User: A tryptophan on a strand, with arginine-bearing loops nearby, marks this site on an FBP domain-containing protein from a Candidatus Saccharibacteria bacterium.

The target sequence is: MHTVSRQELEDLLKQANIKPRLKRELRFVPEEITHWKERDFLAVLNKSKSEGVLIIPRAEATRILPFRLQKRTANASGRVEAIICDICATWQRGSNSAIISIVDSDKSSRSFLCCQDLDCSLHVRDITPAAAISRTQLRETMTVEDRIERLNQRLNEKF

The starting nanobody is: QVKLEESGGGSVQAGGSLRLSCAASGHISSLYIMGWFRQVPGKEREGVARIVSGYDFTWYADSVRDRFTISQDNAKNTVYLQMNSLKLEDTAIYYCTLVDLDVGDDEPPIEVWGQGTQVTVSS

How do they meet?

Reply: The binder's CDR3 loop lies against that tryptophan, Trp91, and reaches target Arg79, Arg93 and Arg139, while CDR1 and CDR2 cover target Ile84 and Leu138. All structures and binding effects here are computed, not measured.

User: What do I33R in CDR1 and Y55L in CDR2 do?

Reply: This candidate ranks lower. Binder Ile33 and Tyr55 originally rest against target Leu138 and Ile84, respectively. A charge may suit that greasy surface poorly, but no reliable pose emerges to show it.

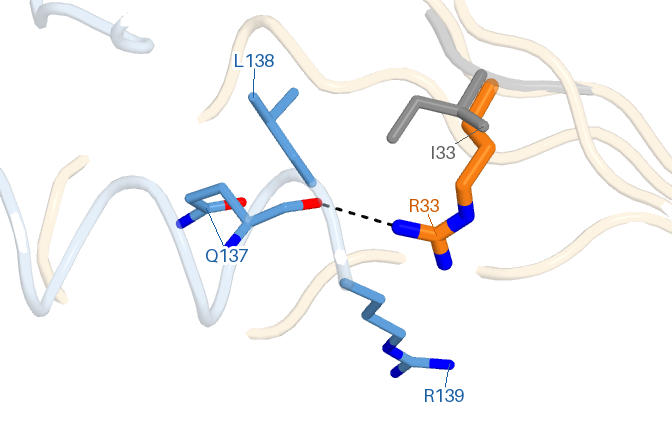
I33R beside target Gln137, Leu138 and Arg139, with the old side chain gray, the new orange and the target blue. Throughout, dashed lines are the polar contacts of just the one model drawn; some don't hold up in repeat predictions, and the text doesn't count them.

User: And D102W with P109E, in CDR3?

Reply: Predicted binding is reduced. The changes remove binder Asp102, which pairs with target Arg79, and Pro109, which leans on target Gln137. Where their replacements sit is uncertain.

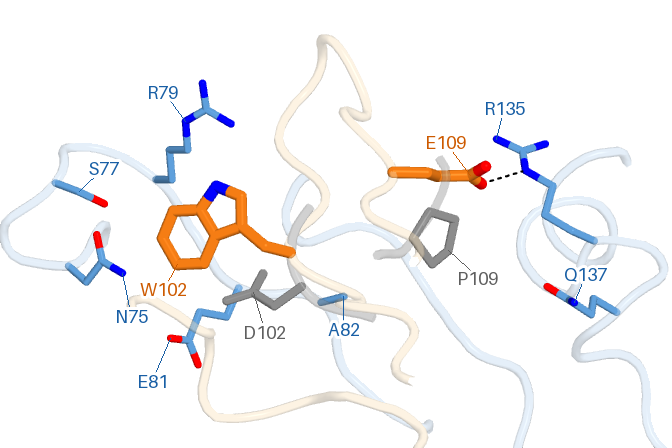
D102W and P109E near target Arg79, Glu81 and Gln137.

User: What about L31Y in CDR1 with V103A in CDR3?

Reply: The pair is predicted to be harmful. Binder Leu31 nestles against target Ala82, Ile83 and Ile84, while Val103 only grazes the target. Tyrosine may be too bulky, though the model is too unsure to tell.

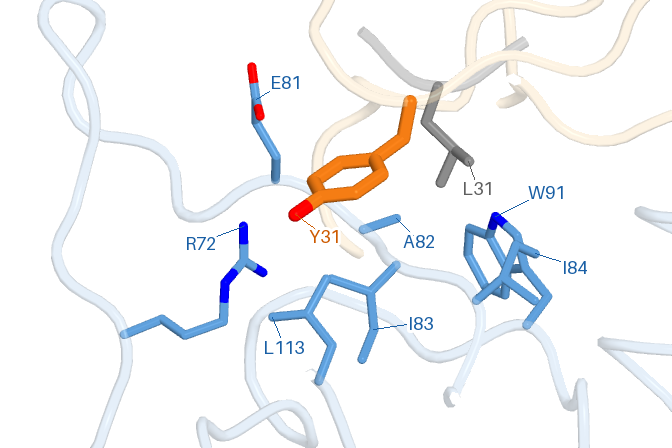
L31Y beside target Ala82, Ile83 and Ile84.

User: How does D102G fare alone?

Reply: Predicted binding is improved, and this becomes the working design. Binder Asp102 has a salt bridge to target Arg79 but sits near the negative Glu81. Glycine instead hydrogen-bonds to Arg79 through its backbone, and binder Val103 and Asp105 gain bonds to the target backbone. Losing the side chain probably eases repulsion and lets the loop settle.

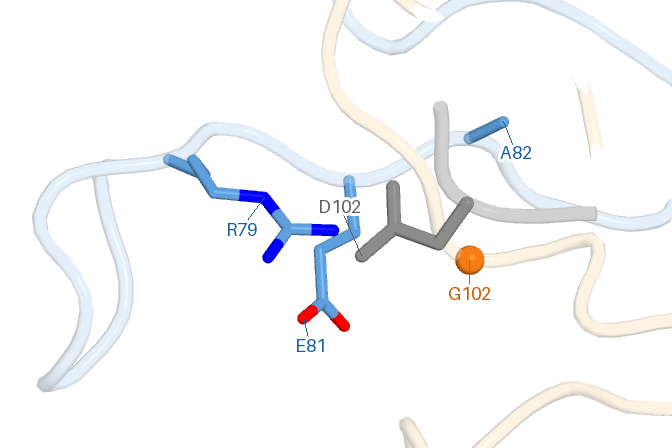
D102G beside target Arg79, Glu81 and Ala82.

User: What of L31I with R50P, in CDR2?

Reply: That candidate ranks far lower, with no dependable pose. Proline cannot reproduce binder Arg50's hydrogen bond to the target Leu138 backbone, and isoleucine may fit target Ile83 and Ile84 differently. Either could be responsible.

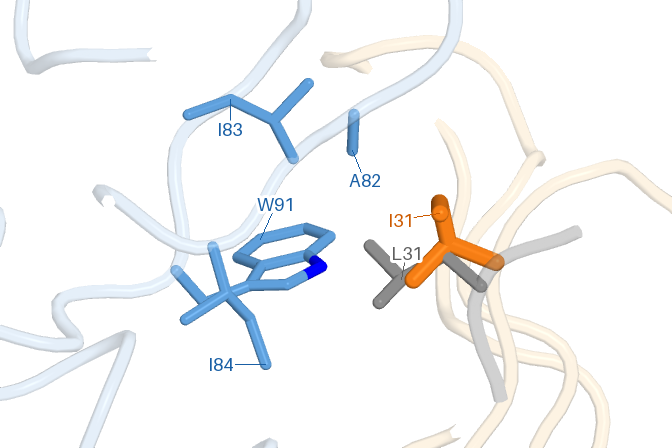
L31I, laid onto the earlier pose, near target Ile83 and Ile84.

User: And V52L in CDR2 with P109W?

Reply: Predicted binding is greatly reduced. Binder Leu52 makes fuller contact with target Ile84, and Trp109 keeps proline's contact with target Gln137. However, binder Gly104 and Glu107 lose backbone bonds to target Arg93, suggesting that added bulk disturbs CDR3.

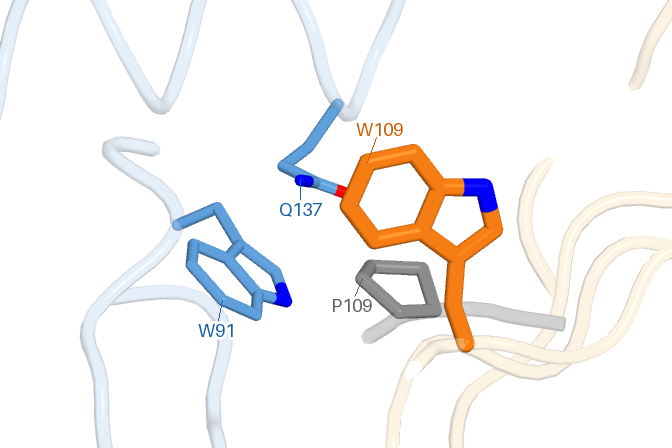
P109W beside target Trp91 and Gln137.

User: What happens with D56S in CDR2 and L101V in CDR3?

Reply: The candidate is predicted to bind much more weakly and cannot be placed reliably. Binder Asp56 has no lasting target contact, whereas Leu101 lies against target Trp91 and Gln137, making the shorter valine the likelier cause.

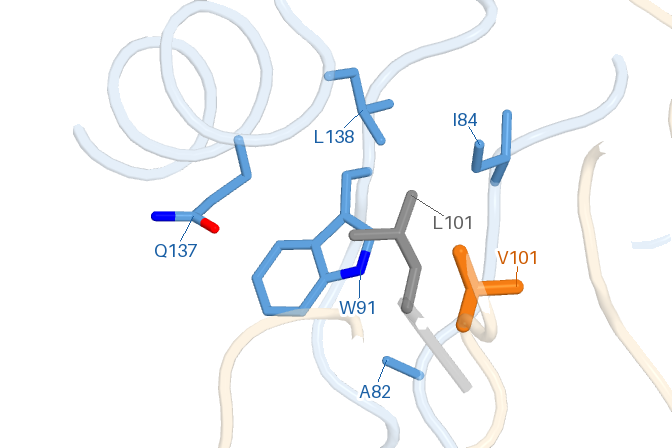
L101V near target Trp91 and Gln137.

User: How about I33L with L101Y?

Reply: It ranks far lower. The new contacts are uncertain, but tyrosine might crowd target Trp91, disrupting the backbone hydrogen bond that binder Leu101 makes there. The change beside target Leu138 cannot be judged separately here.

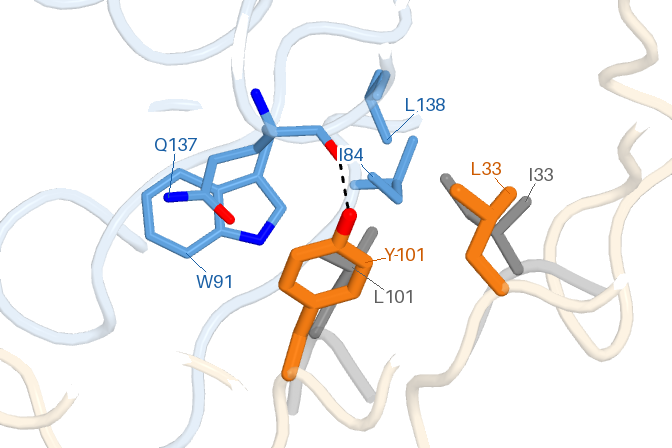
L101Y and I33L near target Trp91, Gln137 and Leu138.

User: And I33L with F57M, in CDR2?

Reply: This ranks higher, and both changes join the working design. Binder Leu33 still touches target Leu138. Met57 keeps phenylalanine's contacts with target Ile84 and Ala89 but not Arg154, and binder Trp59 gains packing against target Thr141. Flexible methionine may fit better, though neither change is isolated. Leucine's acceptance here also points to L101Y as the previous candidate's problem.

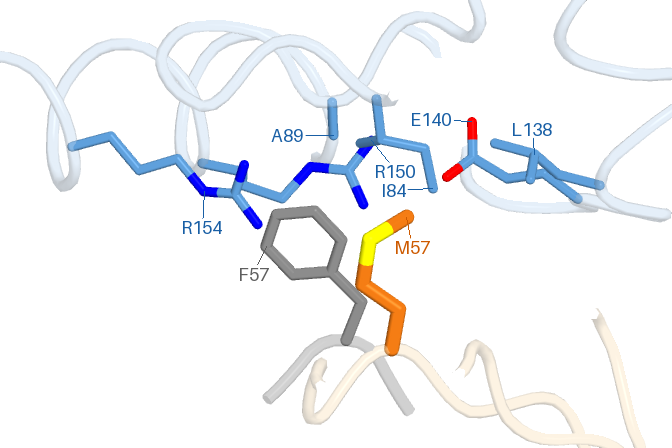
F57M near target Ile84, Ala89 and Arg154.

User: What do G102D and V103T do?

Reply: Predicted binding is reduced. Aspartate regains its salt bridge with target Arg79, but also its closeness to Glu81. Binder position 103 loses its backbone bond to target Ala82, and Gly104 its bond to target Arg93. The salt bridge apparently cannot offset these costs.

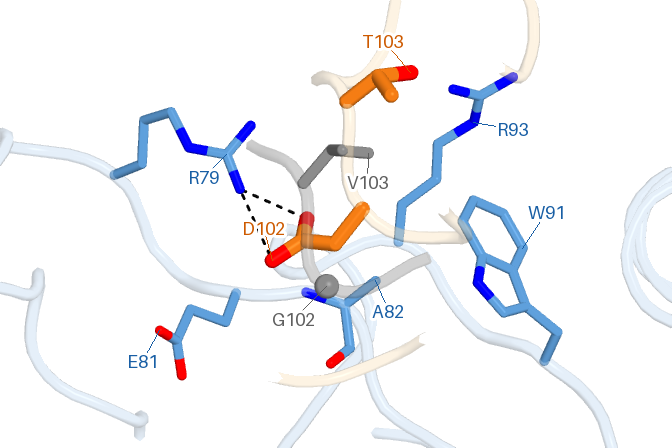
G102D and V103T near target Arg79, Glu81 and Ala82.

User: What about G102V?

Reply: It is predicted to be very harmful. Binder Gly102 only brushes target Arg79, Glu81 and Ala82, and valine yields no trustworthy pose. Since valine is uncharged, space or backbone flexibility probably matters too.

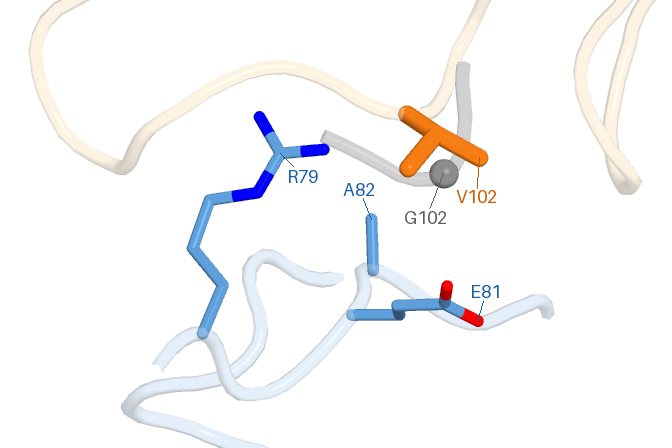
G102V beside target Arg79, Glu81 and Ala82.

User: And G102S with G104Y?

Reply: The pair ranks far lower. Binder Ser102 hardly meets the target, while Tyr104 adds a hydrogen bond to target Asn75 and packing along Arg79, Val80 and Glu81. Yet the binder shifts, and its Trp59 loses hold of target Thr141. Local gains seem to cost the wider fit.

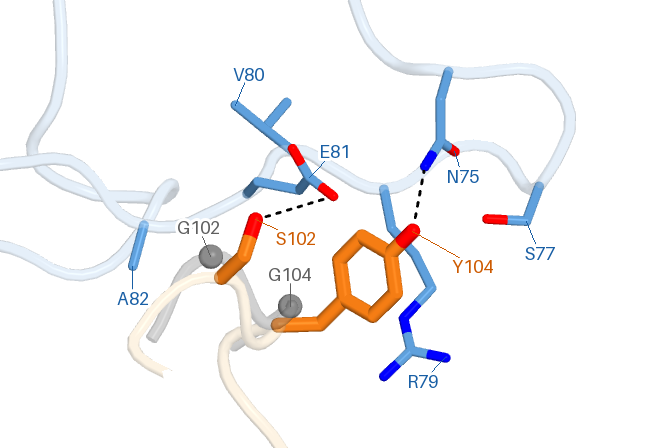
G104Y and G102S near target Asn75, Arg79, Val80 and Glu81.

User: How do R50L and Y55Q fare?

Reply: The candidate is predicted to bind more tightly, so both are kept. Binder Leu50 gives up arginine's bond to target Leu138 but still touches Arg139, perhaps benefiting from no longer placing two positive charges together. Position 55 stays peripheral, and binder Trp59 gains contact with target Glu140.

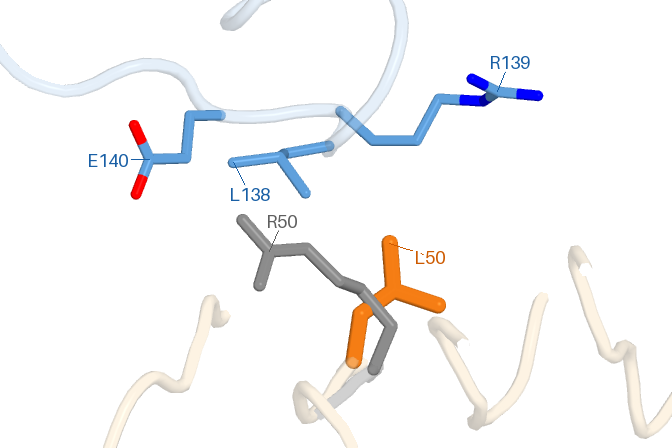
R50L beside target Leu138, Arg139 and Glu140.

User: What about L50S with T58S, also in CDR2?

Reply: Together they are predicted to be helpful and enter the working design. Binder Ser50 only skims target Arg139, which now rests against binder framework residue Phe37 and hydrogen-bonds to binder Thr97. The smaller side chain may make room for this. Position 58 has no stable contact before or after, though an indirect contribution remains possible.

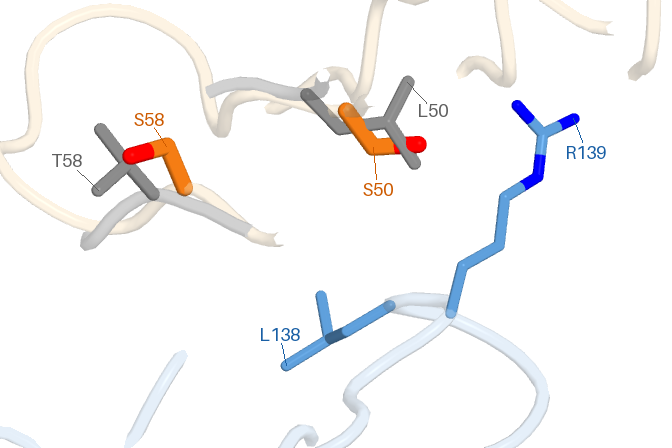
L50S and T58S with target Leu138 and Arg139.

User: And L33Q with D105Q, in CDR3?

Reply: Predicted binding is sharply reduced. Binder Gln33 loses leucine's close packing with target Leu138 and Arg139. Gln105 lies against target Arg93 but lacks aspartate's hydrogen bonds to Arg93, Gly94 and Ser95, and neighboring CDR3 backbone bonds disappear too.

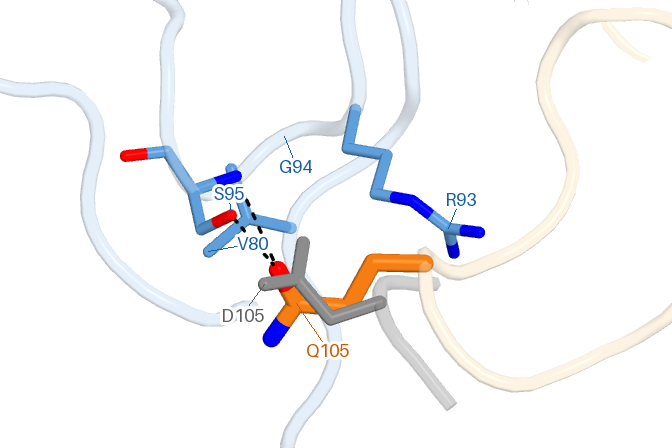
D105Q near target Arg93, Gly94 and Ser95.

User: What do L33G and D105Y do?

Reply: This candidate ranks far lower. Glycine has no side chain to cover target Leu138. Binder Tyr105 reaches target Val80, Ser95 and the Arg72 backbone, but gives up aspartate's hydrogen bonds. Either loss could explain the result.

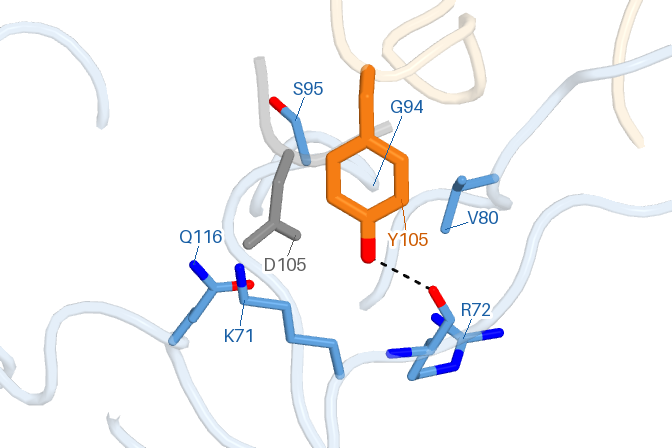
D105Y near target Arg72, Val80 and Ser95, with the old binder laid onto the new pose.

User: Which design is best overall?

Reply: The working design carrying I33L, R50S, Y55Q, F57M, T58S and D102G ranks far higher than the start, with a confidently predicted interface.

Its sequence is: QVKLEESGGGSVQAGGSLRLSCAASGHISSLYLMGWFRQVPGKEREGVASIVSGQDMSWYADSVRDRFTISQDNAKNTVYLQMNSLKLEDTAIYYCTLVDLGVGDDEPPIEVWGQGTQVTVSS

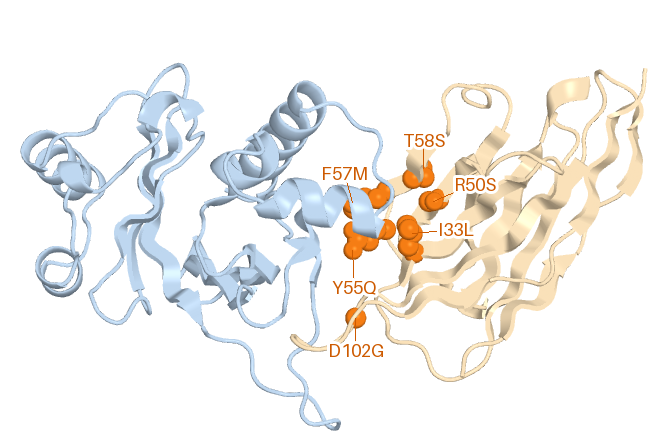
The whole final complex, target pale blue and binder pale orange, with changed side chains as orange spheres.

User: What does this target want from a binder?

Reply: The predictions favor moderately sized nonpolar side chains at binder positions 31, 33 and 57, covering target Ile83, Ile84, Ala89 and Leu138, and leucine at 101 against target Trp91. They favor glycines at 102 and 104 and aspartate at 105, in a CDR3 that hydrogen-bonds to target Ala82 and Arg93 through Ser95. Around target Arg139, they favor a small, neutral residue at binder position 50, with Phe37, Thr97 and Glu111 supplying packing, a hydrogen bond and a salt bridge.

They disfavor added bulk in CDR3, an acid beside target Glu81, and losing the nonpolar side chain at binder position 33. Only position 102 is changed on its own, so the other preferences are inferred from paired changes and modelled contacts.